The target is a DUF4296 domain-containing protein from unclassified Ignavibacteria.

Target sequence: MIIKHFYSTFKLIFLVFTLYFSFGCNQNKIIEEEKFVKIYTDIIIAKETISGITLSSDTVLQRVLVKHNVSIEDYKATIQYYNQDSERWEKFFAKAIANLEKKRKKSAK

Starting binder: SRLVEAILELLKEIPKYRKKKKNSKKTKKIINQLYQLLHSIITDGNGEEAKEKIEEAEEMIEKL

A model of the two together, with the target as the first chain:
Amino acid sequence: MIIKHFYSTFKLIFLVFTLYFSFGCNQNKIIEEEKFVKIYTDIIIAKETISGITLSSDTVLQRVLVKHNVSIEDYKATIQYYNQDSERWEKFFAKAIANLEKKRKKSAK
Amino acid sequence: SRLVEAILELLKEIPKYRKKKKNSKKTKKIINQLYQLLHSIITDGNGEEAKEKIEEAEEMIEKL
């Protein structure tokens, strides 16, 4: 009688432990800052090139991520990493602004 | 292009406010929220939502 209840408790503990490990296997990689900046600026350029900005954001984002061989999961994980510290975002945007301004000057020619 | 110009101008303003303000916990939190908001505007792509987010960002800058 007690042994059967004990086995049931162990099965539940083992199941929970197994689920915990399976959840941890979903570890994503943080994109390097220069690539993360380039992805963002490519999204901006793509949206400005496509007249009307009516193309769905999922389509533009997916196309740019495929171009850079980056998964949406890694992109989202990178955003969360940058959300932890405003200095990370500040450095990111300083580079993004500089790159966009450089491209605008070349296009004006 | 009008959306991108607005975002770029707001992004250029944030460092100026941080430089002028004391490095307080409240100021750092607002600045972090501003960066998160402005990044999402470009990636989310919803024109009506983008307008609302721009207005929210402008209000947050006034708090700095």

All structures and binding effects here are computed, and only experiments could confirm them.

## Trial 1: Y35N

With Y35N, the predicted complex seemed far more loosely bound. In the starting design, this helix 2 tyrosine lay against target S86, W89, E90 and F93. The variant could not be placed reliably, perhaps because a small polar amide cannot cover that partly aromatic surface.

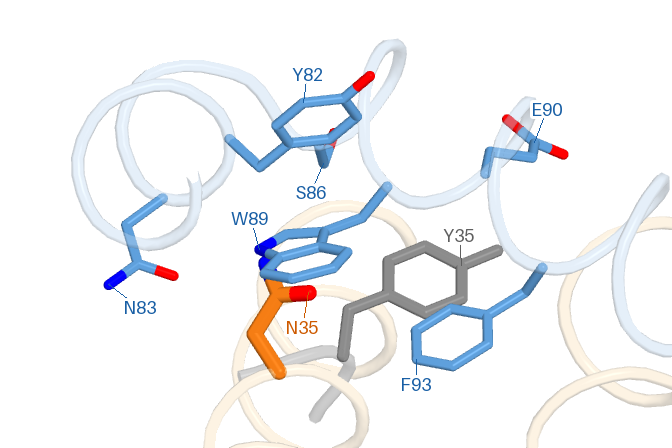
Y35N overlaid on the earlier pose near target S86, W89, E90 and F93, with the old side chain gray, the new one orange and target residues blue. Dashes in these pictures mark polar contacts in a single prediction; the description keeps to bonds found in a majority of the models.

## Trial 2: L11W+P15K+Q36Y

According to the prediction, L11W+P15K+Q36Y made the binder worse at holding the target. On helix 1, W11 extended leucine's contact with target F93 to A94 and I97, and K15 paired with target E90. On helix 2, Y36 reached target I79 as well as N83. However, salt bridges from binder E5 to target R104 and binder K12 to target E101 disappeared, possibly outweighing those gains.

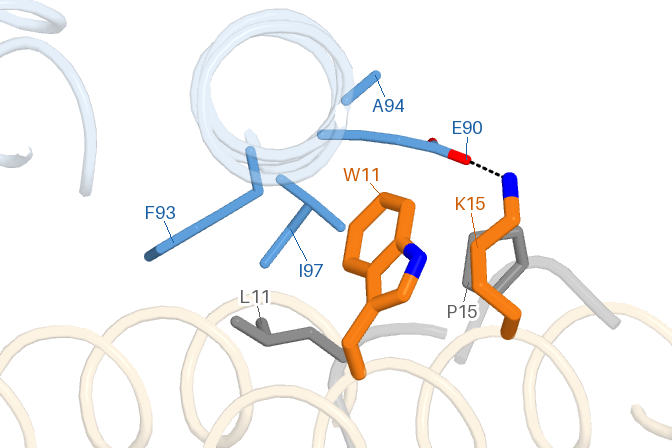
L11W and P15K beside target E90, F93, A94 and I97.

## Trial 3: K12W

K12W was predicted to bind much more loosely than the incumbent. The lysine had rested on target I97 while its charged tip paired with E101. Tryptophan offers bulk without that charge, and either difference might explain why no dependable binding arrangement emerged.

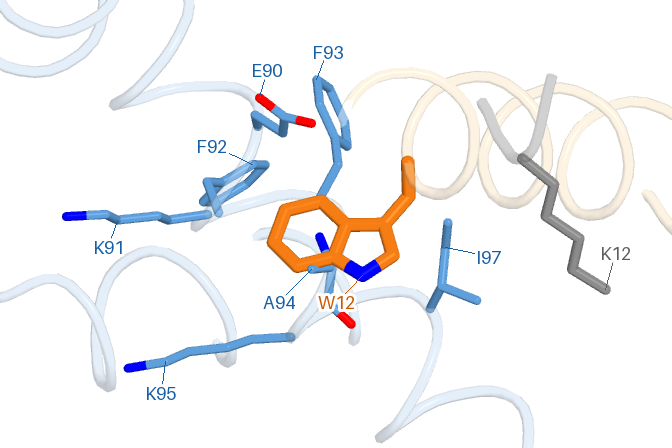
K12W overlaid on the earlier pose near target F93, A94 and I97.

## Trial 4: Y35F

Computed against the incumbent, Y35F came out negative for binding. The ring still touched target S86, W89, E90 and F93, but binder H39 lost its packing against target F92 and F93, while new hydrogen bonds formed elsewhere. The tyrosine hydroxyl seemed to matter, although no specific partner for it was evident.

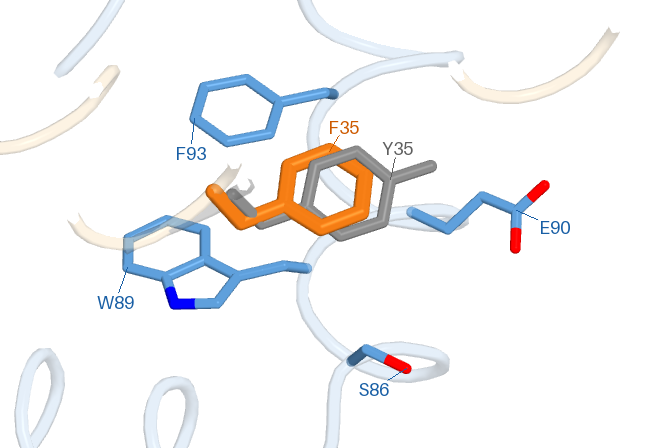
Y35F against target S86, W89, E90 and F93.

## Trial 5: L11I

There was reason to expect that L11I would make binding neither stronger nor weaker. Isoleucine kept the contact with target F93 and added I97, while binder L8 met target L100. This hydrophobic patch apparently accepted either similarly sized aliphatic side chain. The incumbent kept its leucine.

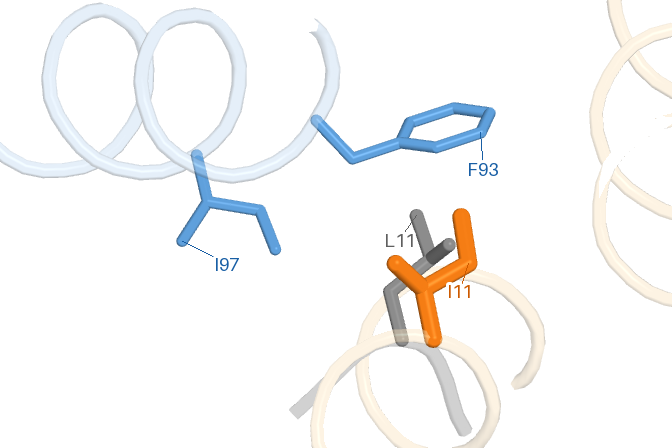
L11I beside target F93 and I97.

## Trial 6: S1T+Q36H+I42Y

Under S1T+Q36H+I42Y, the modelled interaction was strongly disfavoured. Binder S1 had only grazed target E48, and Q36 had rested on target N83. Binder I42, on helix 2, had nestled against target Y40, I43 and I44. A larger, more polar tyrosine might fit poorly there, but the variant's placement was uncertain and no replacement could be singled out.

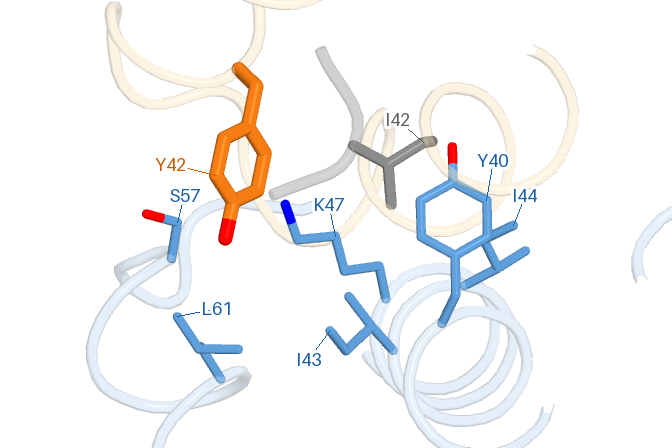
I42Y overlaid on the earlier pose near target Y40, I43, I44 and K47.

## Trial 7: I31H+Y35V+T43L

With I31H+Y35V+T43L, the computed complex seemed much more loosely bound. Binder I31 had been peripheral, near target S86, and T43 had leaned on target Y40. No reliable structure resulted. Losing the ring at binder position 35 was a plausible cause, given trial 1, though the other replacements could have contributed.

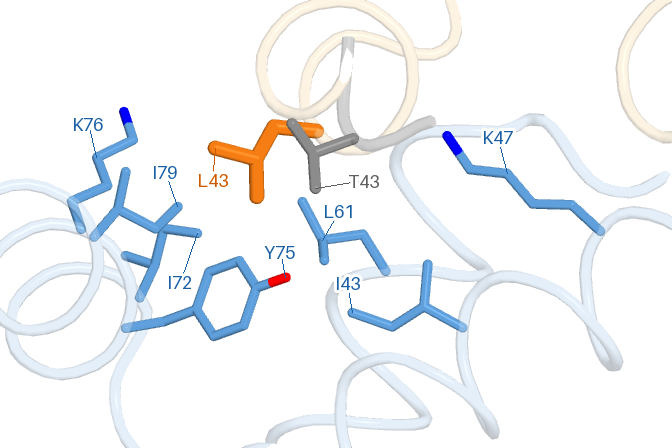
T43L near target I43, K47, Y75 and I79.

## Trial 8: H39Q+I42F+D44P

The prediction had H39Q+I42F+D44P holding the target less well. Binder H39, on helix 2, had sat among target Y40, I79, W89, F92 and F93, whereas glutamine touched only W89 and F93. Binder F42 lost isoleucine's contact with target I43, and P44 traded a hydrogen bond to the backbone of target S57 for packing on L61. Poorer filling of the aromatic pocket was one likely contributor.

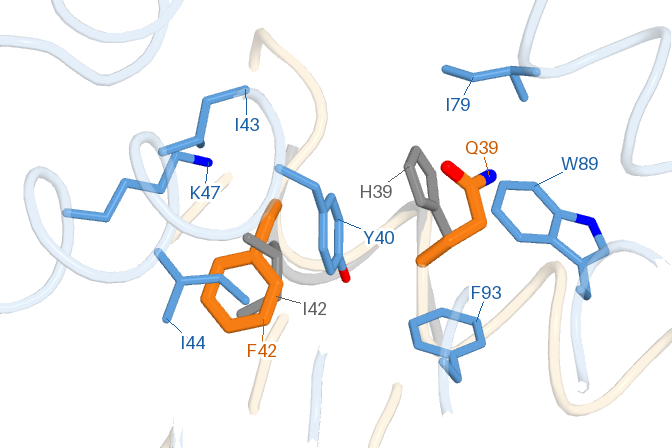
H39Q and I42F among target Y40, I43, I44, W89 and F93.

## Trial 9: L11I+K28R+Q36S

L11I+K28R+Q36S was probably indistinguishable from the incumbent in predicted binding. Binder I11 again added target I97, R28 remained as marginal to target S86 as lysine had been, and S36 hydrogen-bonded to target N83 instead of packing on it. These polar positions seemed tolerant of modest changes, and none was carried forward.

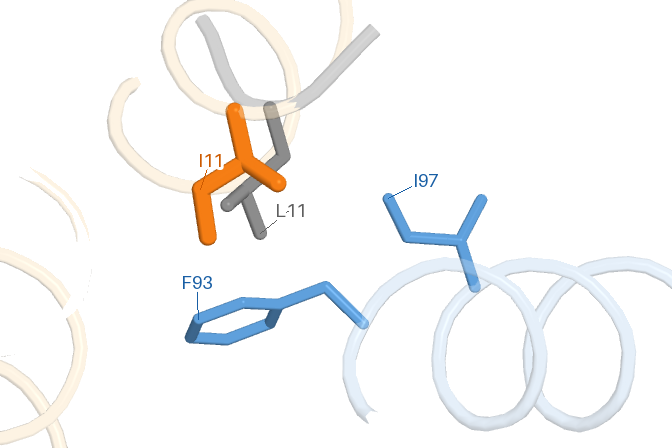
L11I next to target F93 and I97.

## Trial 10: H39L

Compared with the incumbent, H39L was computed to be strongly negative for binding. Leucine kept target Y40, I79 and W89 but lost F92 and F93, and binder T43 slipped off target Y40. Hydrophobicity alone was apparently insufficient, suggesting that this pocket preferred a flat ring.

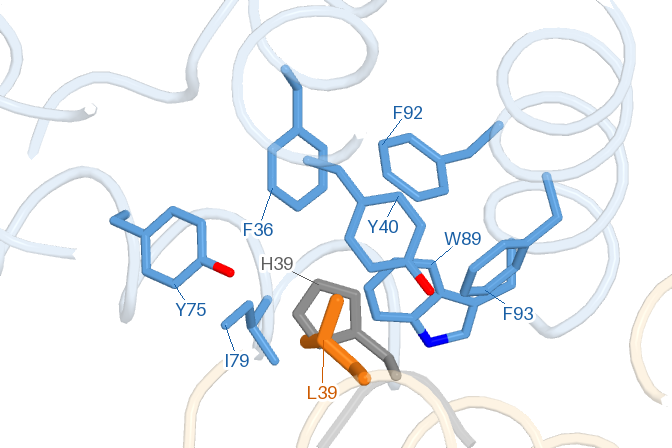
H39L among target Y40, I79, W89, F92 and F93.

## Trial 11: L11F

L11F was expected to weaken binding. Phenylalanine spread beyond target F93 onto E90, A94 and I97, but binder K12 lost its salt bridge to target E101, and binder H39 lost target F93. The same bridge had broken in the L11W combination, so a bulky ring here probably displaced its neighbours.

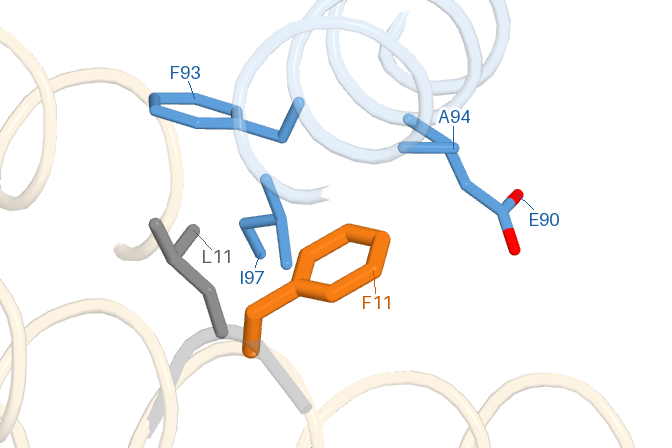
L11F against target E90, F93, A94 and I97.

## Trial 12: E5M+L11D+Y35D

Under E5M+L11D+Y35D, interaction with the target was predicted to be heavily disfavoured. Methionine could not preserve binder E5's salt bridge to target R104, and the aspartates put negative charge where hydrophobic side chains had covered target F93, close to acidic E90. Any of these could explain the lack of a trustworthy binding arrangement.

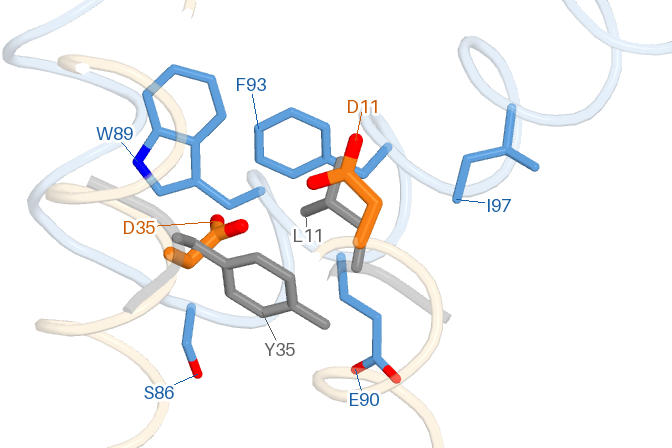
Y35D and L11D overlaid on the earlier pose near target W89, E90, F93 and I97.

## Trial 13: H39F

With H39F, the modelled complex seemed more tightly bound. Phenylalanine kept histidine's packing partners, reached target F36 and Y75 as well, and made a backbone hydrogen bond with target Y40. Binder P15 also settled against target E90. Considering the glutamine and leucine variants, the pocket appeared to reward a ring, particularly a nonpolar one that filled it more completely. This design became the incumbent.

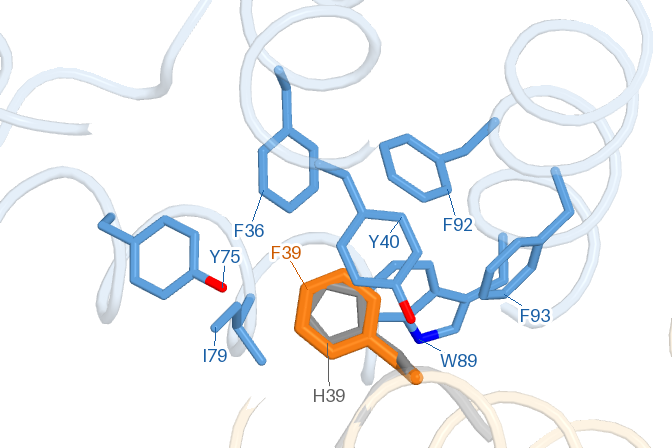
H39F among target F36, Y40, Y75, I79, W89, F92 and F93.

## Trial 14: Y35F+I42A+D44N

According to the prediction, Y35F+I42A+D44N left the binder far worse at holding the target. Binder F35 and A42 kept their predecessors' partners, though alanine offers much less surface to target Y40 and I44. Binder N44 gained a backbone hydrogen bond with target K47. Elsewhere, binder F39 lost its hydrogen bond, and K12 came near the like-charged target R104. Thinner packing and repulsion may have compounded the cost of Y35F.

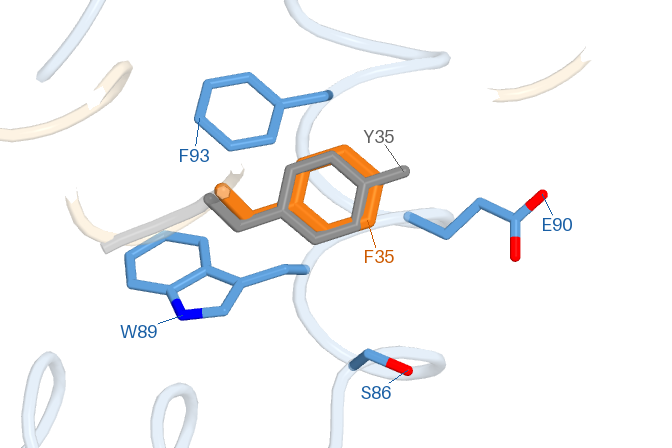
Y35F beside target S86, W89, E90 and F93.

## Trial 15: N32K+I54M+E58L

N32K+I54M+E58L was predicted to bind more tightly than the incumbent. On helix 2, K32 gave up asparagine's hydrogen bond to the backbone of target N83 and only skimmed the surface. Positions 54 and 58, on helix 3, made no lasting target contact before or after. Binder T43 gained target I43, while binder V4 lost target I44. These contacts did not explain the improvement, and the replacements were carried forward together.

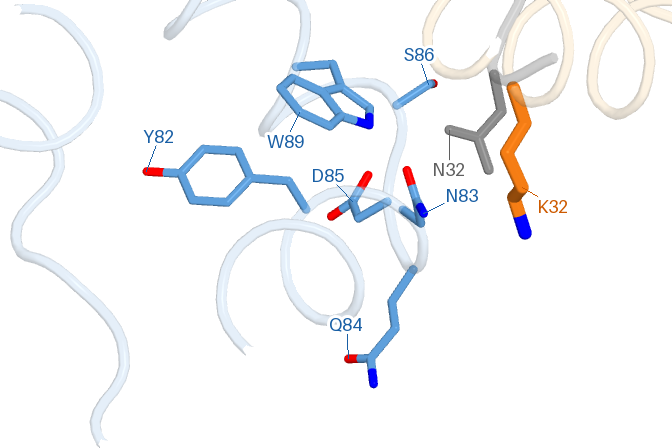
N32K near target N83, Q84 and S86.

## Trial 16: Y35F

Computed against the new incumbent, Y35F was negative for binding. Phenylalanine touched target S86, W89, E90 and F93 just as tyrosine had, leaving the loss unexplained. As in trial 4, the hydroxyl seemed worth keeping, perhaps because it suited the polar rim of this patch.

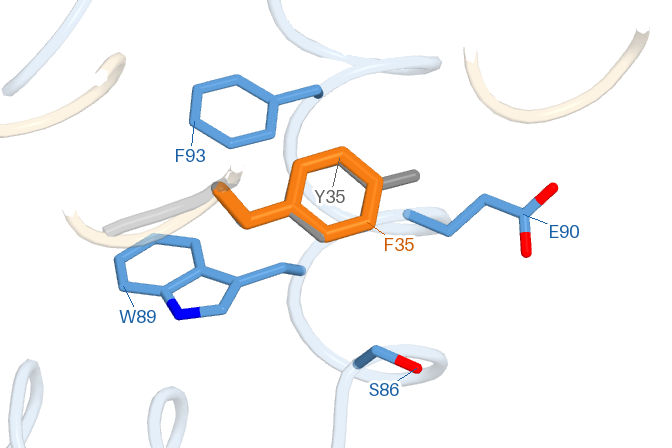
Y35F alongside target S86, W89, E90 and F93.

## What the target wants

The best design was that of trial 15, carrying N32K+H39F+I54M+E58L, and its predicted binding was far better than the starting design's.

Final binder: SRLVEAILELLKEIPKYRKKKKNSKKTKKIIKQLYQLLFSIITDGNGEEAKEKMEEALEMIEKL

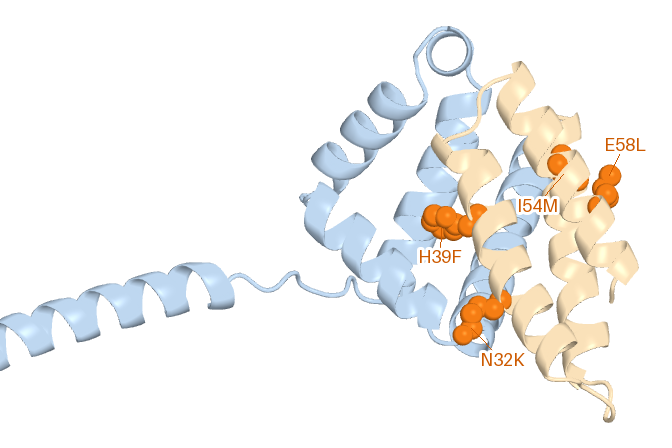
The final complex, with the target pale blue, the binder pale orange and the side chains that differ from the start as orange spheres.

The predictions favour an aromatic core on binder helix 2: phenylalanine at 39, in the pocket lined by target F36, Y40, Y75, I79, W89, F92 and F93, and tyrosine at 35, across target W89, E90 and F93. Binder I42 and T43 extend this packing around target Y40, though neither was tested alone.

On helix 1, they favour leucine or isoleucine at 11, against target F93, with complementary charges around it: binder E5 facing target R104, K12 facing E101, and R18 facing E87 and E90. Of these charged positions, only 12 was changed in isolation.

They argue against a non-aromatic side chain at binder position 39, losing the ring or hydroxyl at 35, a bulky ring at 11, and tryptophan in place of K12. Extra contacts did not reliably improve predicted binding, especially when existing salt bridges or core packing were lost.